Mutating a minibinder against an Aerococcus DUF1934 protein

The target was a DUF1934 domain-containing protein from Aerococcus.

Target sequence: MSRMKETIHIRGVNHIQQAGEKQELVIDQKGTYFAHPHAFFIEYEEDFQGAKSRVRLKFDHKQGLTIKRSGQSVQATIPLALGKRQSFLYRIKGLPNLSLASELDQIEMEEFEGGGRINCHYRIFEDLHQELGQYQLQLKYTYDVV

Starting binder sequence: MTREEVIEAKEEFLEKVDRLIEEVKDKNPGLAEQIIEIKEGAVEEFEMILNGADLSVEIVIEYYKAEAEDAFDNNGYIEIFEEIFN

Folding the sequences together gives this model.
Amino acid sequence: MSRMKETIHIRGVNHIQQAGEKQELVIDQKGTYFAHPHAFFIEYEEDFQGAKSRVRLKFDHKQGLTIKRSGQSVQATIPLALGKRQSFLYRIKGLPNLSLASELDQIEMEEFEGGGRINCHYRIFEDLHQELGQYQLQLKYTYDVV
Amino acid sequence: MTREEVIEAKEEFLEKVDRLIEEVKDKNPGLAEQIIEIKEGAVEEFEMILNGADLSVEIVIEYYKAEAEDAFDNNGYIEIFEEIFN
């Protein structure tokens, strides 16, 4: 019987390049892993300059990867599939939604005893044409044993 | 969970899914059809649980709720989803 929901520890980094700037967001958080026959999810809280956001990674066997960010003022669901540029709405509280696009360039995933590792690179575009940013997300999650 | 508790959780969840369908069926029939398909999948998995499958109500609800949320979000209706499920 496989476990369907677990507390995990997530360590990693998101290497971000956008608007001509580079930065790194270090991830070292407790989170939640849960698995369904069709997909698994990793959720954690991210704190960026005092603003908290919930991040959910969905790895769907049919639909690919989705990154959902839910904060007080910004929400986005980013669809990521290899070689496929897909539109999504970027929501900013009090402003009109922005129509952006995303494309997954590379994904490597490894499962091992006690957890897993994920490494992916994706890009965000304005109107499907103008690149706004590149993101390299490198995560390792481990199940709590006790 | 008892059989009765599973049925109650199923009915509560599906009532909310039905409200999502009603909110968008005239505005976006394609989205309504997506939610109907999601509902059908959830019903099937609730039936599996009632027939003894090793699958929890919590996981079924979380999965199909996430599918419906993404569909609403991608079509610009996330606020309606949040009113019904939050």

All structures and outcomes described here came from computational prediction, and none was verified in the laboratory.

The first variant combined E62F and A66K, both in the binder's third helix, and was a predicted loss against the starting design. E62 had rested against the target's F34 and A66 against its F41, but the variant could not be placed on the target with confidence. Alanine lets a helix lie close to an aromatic ring, so a long, charged lysine may have been hard to accommodate there, although the two mutations were not separated. The starting sequence remained the working design.

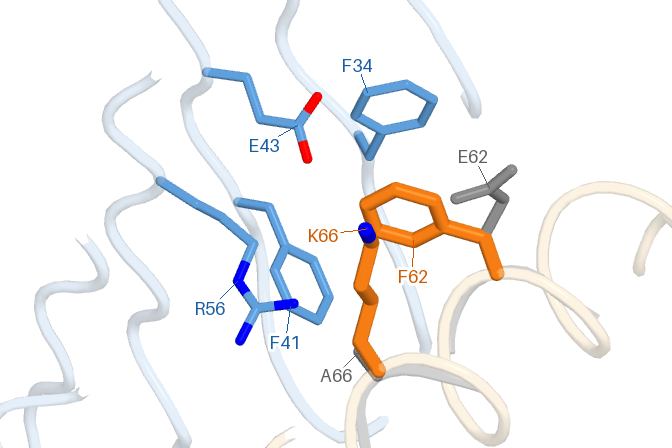
E62F and A66K near target residues F34, F41, E43 and R56, with old side chains in gray, new ones in orange and the target's residues in blue. In every panel, a dashed line is a polar contact in that particular model; some don't hold up in repeat predictions, and the text doesn't count them.

With E58L and E69G, in the same helix, the modelled interface deteriorated. E58 had lain along the target's K5 and formed a salt bridge with it, while E69 had paired with the target's R56 and K68. Neither replacement kept a steady contact. The binder's D54 picked up a hydrogen bond to the backbone of target S2, and its E67 lost one to Q63. Giving up polar partners for basic residues at two sites probably accounted for the loss, and glycine may also have loosened the helix.

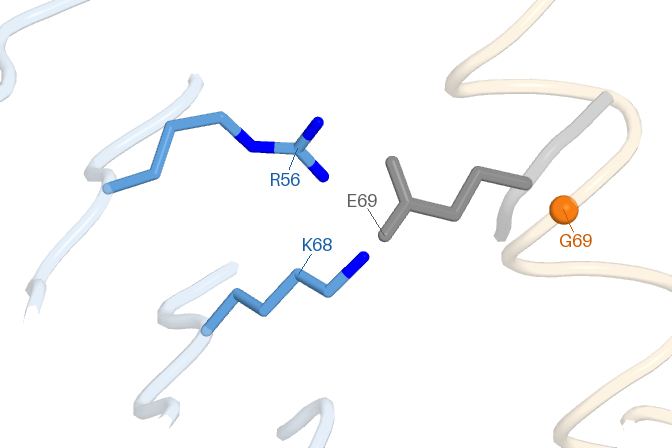
E69G beside the target's R56 and K68.

Y63R, on its own, was predicted to impair binding severely. The tyrosine had sat in the middle of the third helix, against the target's H36, H38, A39 and F41, with its hydroxyl hydrogen bonded to D60. With arginine, no reliable binding arrangement emerged. Arginine might in principle pair with that aspartate, but a flexible, charged chain is a poor substitute for a broad ring among histidines and a phenylalanine. The result suggested that Y63 was an anchor.

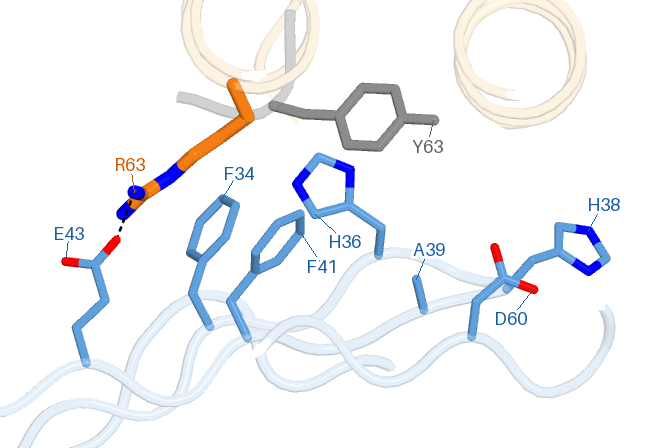
Y63R among target residues H36, H38, A39, F41 and D60.

Pairing I59A with E67K brought a large predicted loss. The binder's I59 had fitted against M4, F34 and H36 of the target. Its E67, two helical turns along, had formed a salt bridge with the target's K58 and a hydrogen bond with Q63, while lying close to the like-charged D60. The variant's position on the target became uncertain. Alanine would remove much of a hydrophobic contact, and lysine would face another lysine, so either mutation could have been responsible.

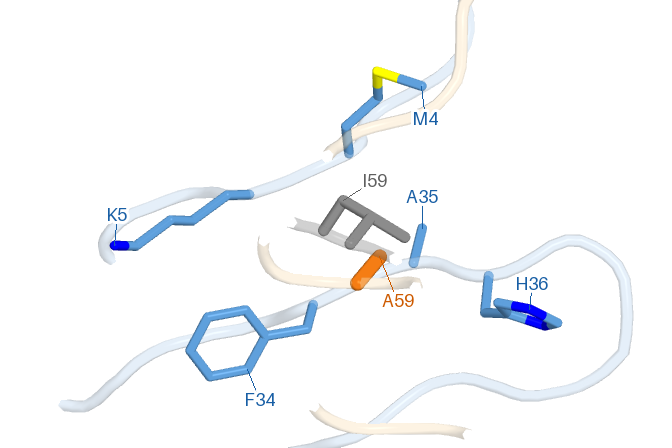
I59A with the target's M4, F34 and H36 around it.

The next variant carried E58K alone, and the modelled interface was poorer for it. The glutamate's contact and salt bridge with target K5 both disappeared, and the lysine found no lasting partner. Two positive side chains would tend to avoid each other, which could explain why even the contact along their aliphatic portions was lost. The working design kept E58.

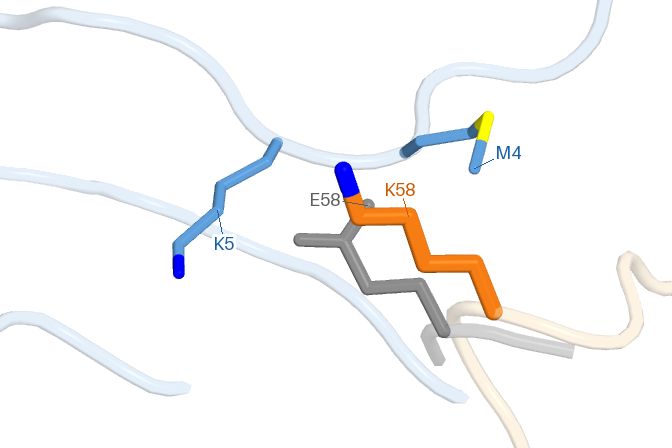
E58K near the target's M4 and K5.

D54I together with D73V gave a predicted loss. D54, in the loop before the binder's third helix, had only grazed the target's M4, and isoleucine held no regular contact. D73, toward the far end of that helix, had made salt bridges with the target's K68 and R91, a hydrogen bond with T77 and a backbone hydrogen bond with R91. Valine merely leaned on T77. The binder's L55 also lost touch with P37, and its Y63 lost the bond to D60. The dismantled polar network at position 73 seemed the likelier cause, though it was not tested alone.

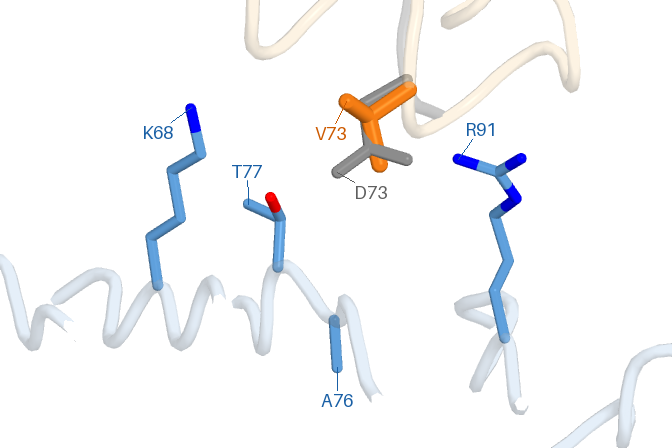
D73V facing target residues K68, T77 and R91.

At the same two positions, D54N and D73E were predicted to impair binding. Asparagine made no persistent contact, but glutamate reproduced the aspartate's interactions with the target's K68, T77 and R91. The differences lay nearby, where the binder's E67 lost its hydrogen bond to Q63 and its E69 no longer lay against K68. The longer acid may have disturbed the fit around that lysine, but the contacts gave no clear explanation. Preserving the charge at 73 had not been enough in this pair.

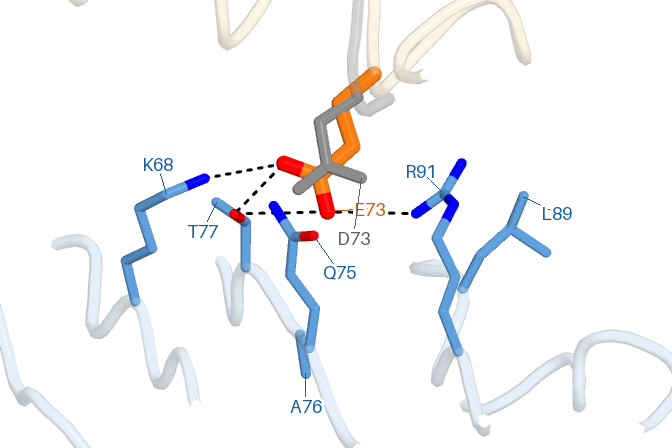
D73E with the target's K68, T77 and R91.

Y64H left the prediction essentially unchanged and was not carried forward. The binder's Y64 had only brushed the target's H36 and H38, and histidine retained a light touch on H36. Unlike its neighbour Y63, this tyrosine appeared to sit at the margin, where a smaller ring would do. The hydrogen bond from binder E67 to target Q63 vanished too, suggesting that it contributed little.

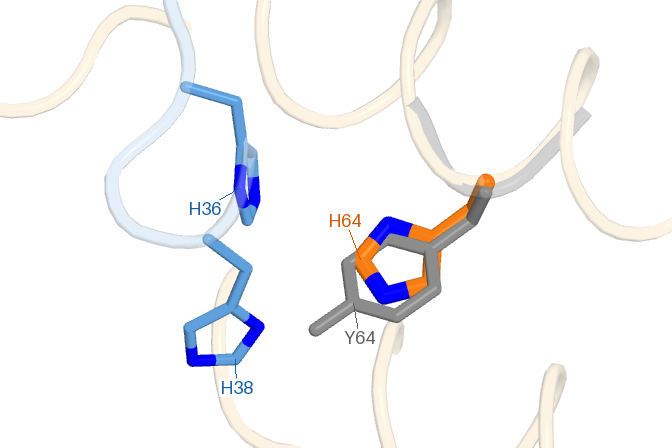
Y64H beside the target's H36 and H38.

The modelled interface deteriorated sharply with E67Q and D73K, and the variant had no dependable placement on the target. Glutamine removed the charge that had paired with the target's K58, while lysine put a positive charge where D73 had engaged K68 and R91. Any relief from taking an acid away from target D60 was evidently insufficient. The individual effects were unresolved, but the result fitted a need for acidic residues opposite this basic part of the sheet.

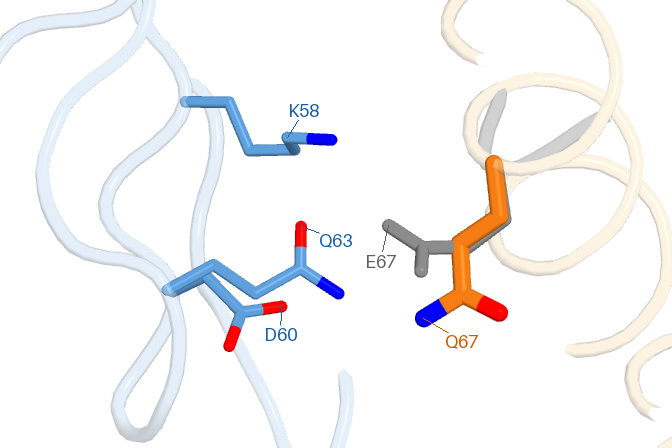
E67Q near the target's K58, D60 and Q63, with the variant laid onto the earlier design's pose.

S56I with Y64N made no appreciable difference to predicted binding, and neither was kept. The binder's loop residue S56 had lacked a regular partner, and isoleucine now reached the target's M4. Asparagine at 64 gave up the tyrosine's faint contacts with H36 and H38. The hydrogen bonds from binder Y63 to target D60 and from E67 to Q63 were also absent. Either these changes were all minor, or a hydrophobic gain in the loop offset small losses elsewhere.

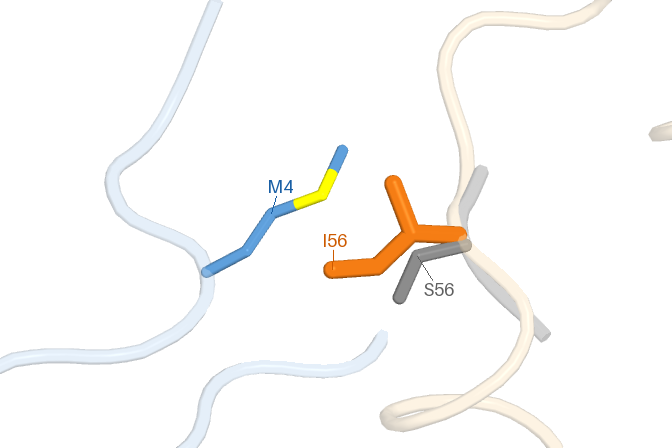
S56I next to the target's M4.

Combining E58I and Y63F produced a predicted loss, with no trustworthy model of the complex. Isoleucine could not replace the glutamate's salt bridge to target K5. Phenylalanine kept the ring that had met H36, H38, A39 and F41, but lacked the hydroxyl that had reached D60. Blaming the hydroxyl would have gone too far, since the preceding variant had lost that hydrogen bond without a net penalty, and a mutation at 58 had already proved costly by itself.

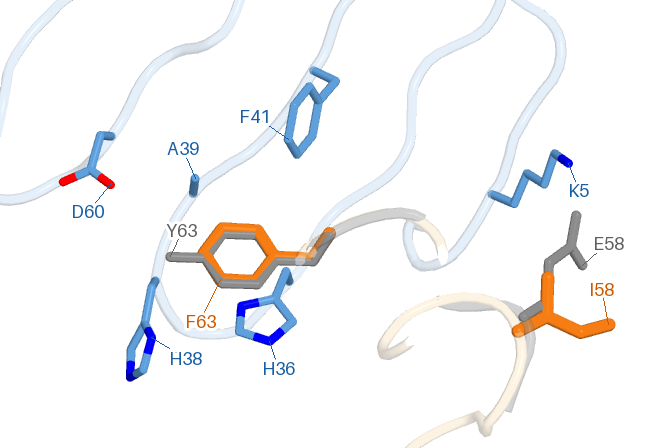
Y63F and E58I with target residues K5, H36, H38, A39, F41 and D60.

D54F was neutral in the prediction. Where the binder's aspartate had just skimmed the target's M4, phenylalanine settled against it. A ring suits a methionine, but this one lay at the very start of the target chain, where flexibility may limit the value of an added contact. The working design was still the starting sequence.

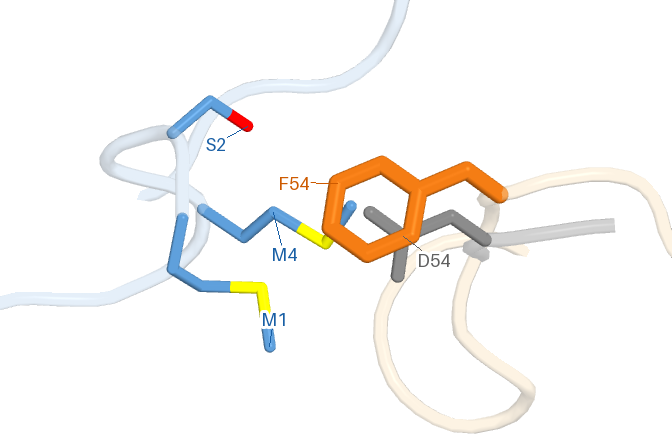
D54F near the target's M1, S2 and M4.

E62Y and Y77F together yielded a large predicted gain. The binder's E62 had touched only F34, whereas tyrosine spread across the target's F34, F41 and E43 and hydrogen bonded to E43. Position 77, in the binder's fourth helix, had no consistent target contact before or after. The hydrogen bonds from Y63 to target D60 and from E67 to Q63 dropped out.

The new contacts pointed to Y62, which offered a ring to the phenylalanines and replaced an acid near E43 with a hydrogen bond donor. Still, an indirect contribution from F77 could not be excluded. The earlier E62F had lacked the hydroxyl but had also come with A66K, so it could not show whether that group was essential. The variant carrying E62Y and Y77F became the working design.

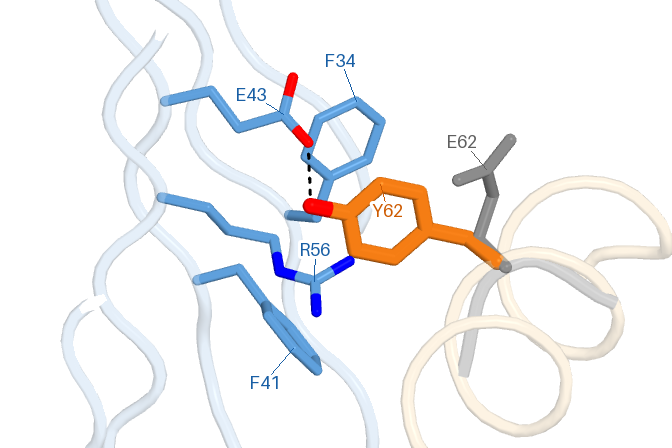
E62Y across from target residues F34, F41, E43 and R56.

On this new background, I59L was predicted to impair binding. Isoleucine had met the target's M4, F34 and H36. Leucine kept F34 but exchanged the others for R3 and A35, and the binder's Y63 regained its hydrogen bond to D60. Since the two side chains have the same size and similar hydrophobicity, shape probably mattered, with isoleucine's branch near the backbone fitting this spot better. I59 was retained.

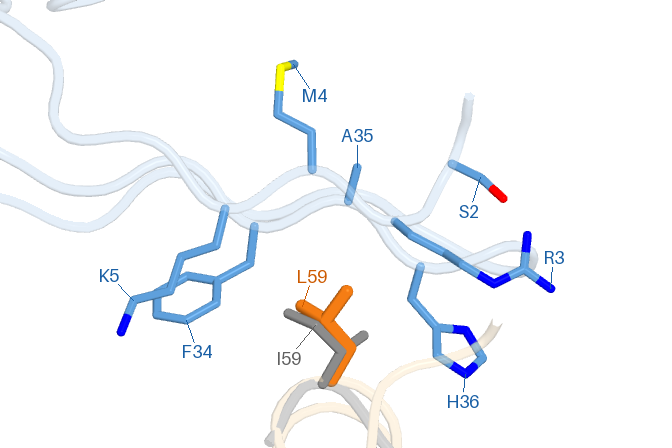
I59L among the target's R3, M4, F34, A35 and H36.

A large predicted loss followed E69R. The binder's glutamate had formed salt bridges with the target's R56 and K68. Arginine still lay against K68, now like charge against like, and found a hydrogen bond to Q75. The binder's D70 also lost its salt bridge to K58, and D73 its bridge to K68. One charge reversal thus seemed to unsettle the whole acidic stretch of the helix, at a cost the new hydrogen bond could not repay.

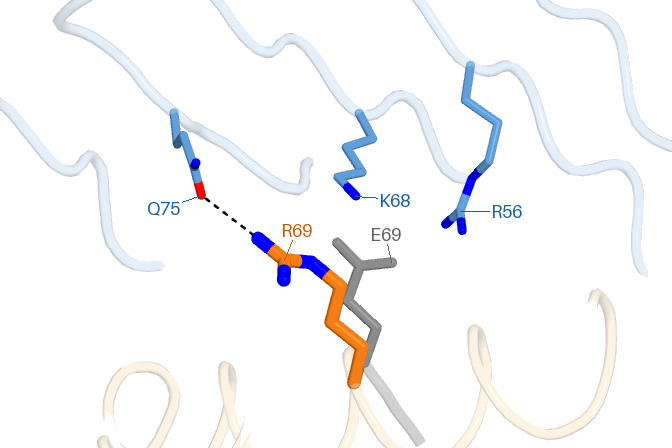
E69R with target residues R56, K68 and Q75.

With E58Q, the modelled interface held level, and the working design stayed as it was. Glutamine lost the salt bridge to the target's K5 but continued to lie along that side chain. The negative charge was therefore apparently dispensable, at least on this background. Set beside the leucine and lysine variants, which had both lost K5, this suggested that a polar residue able to stay against the lysine was sufficient.

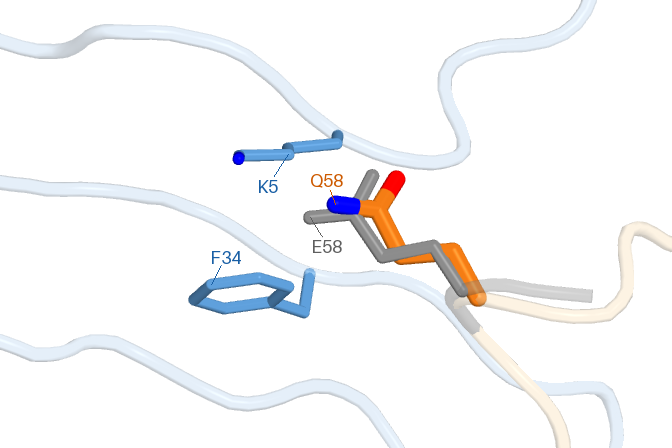
E58Q near the target's K5 and F34.

Y64D was a predicted loss. Aspartate gave up the tyrosine's slight contact with the target's H36 and H38, while the binder's D54 gained a hydrogen bond to S2. Those changes did not explain the result, because the asparagine variant had shed the same contacts without harm. The added charge may have been unwelcome on an already acidic helix, which is also a setting that aspartate stabilizes poorly.

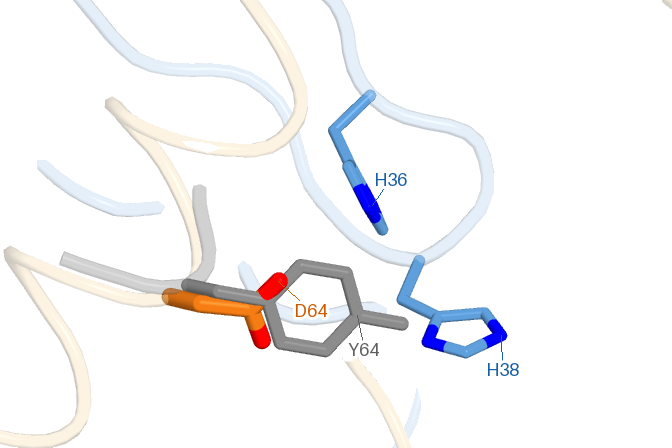
Y64D beside target residues H36 and H38.

E45D, in the binder's second helix, was predicted to improve binding. Aspartate kept the glutamate's hydrogen bond to the target's H36, and the binder's S56 came into contact with M4. A shorter side chain may have made the same bond with less freedom to lose, or allowed the neighbouring loop to sit closer, though the contacts did not settle which. The mutation joined the working design.

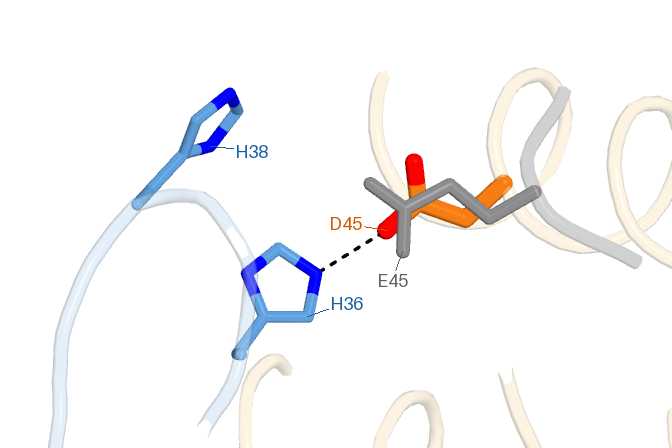
E45D near the target's H36 and H38.

That design, carrying E45D, E62Y and Y77F, was the best of the run. Its interface was modelled with confidence and represented a large predicted gain over the start.

Final binder sequence: MTREEVIEAKEEFLEKVDRLIEEVKDKNPGLAEQIIEIKEGAVEDFEMILNGADLSVEIVIYYYKAEAEDAFDNNGFIEIFEEIFN

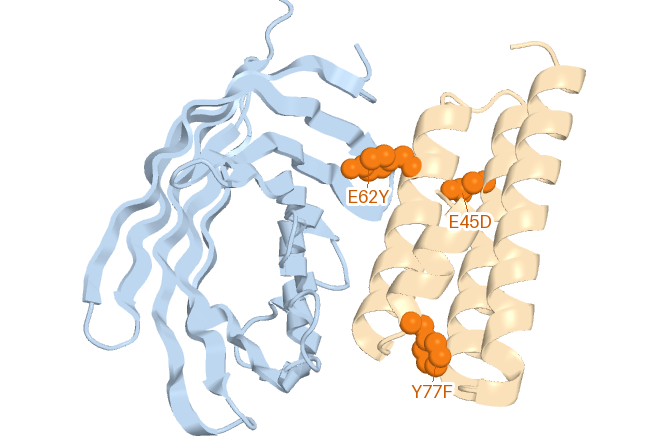
The whole final complex, with the target in pale blue, the binder in pale orange and the side chains that differ from the start as orange spheres.

The predictions favored a binder that laid its third helix across the target's sheet, with hydrophobic and aromatic residues followed by acidic ones. In the first group, they favored isoleucine at 59 against the target's M4, F34 and H36, and tyrosine at 63 against H36, H38, A39 and F41. The best design also had tyrosine at 62, covering F34 and F41 and bonding to E43, and a small alanine at 66. Alongside, aspartate was preferred to glutamate at binder position 45 for bonding to H36, and either glutamate or glutamine at 58 suited K5.

Farther along, the predictions favored negative charge opposite the target's R56, K58 and K68, supplied by the binder's E67, E69, D70 and D73, with E69 the best supported individually. In the final model, I78 and E79 of the fourth helix met the target's R91, and E82 bonded to Q75, though these were never varied. Extra hydrophobic contact with M4 from binder positions 54 or 56 brought no evident benefit. The changes to avoid, by these predictions, were positive charge facing the target's lysines and arginines, arginine in place of the ring at 63, aspartate at 64, and even the modest change from isoleucine to leucine at 59.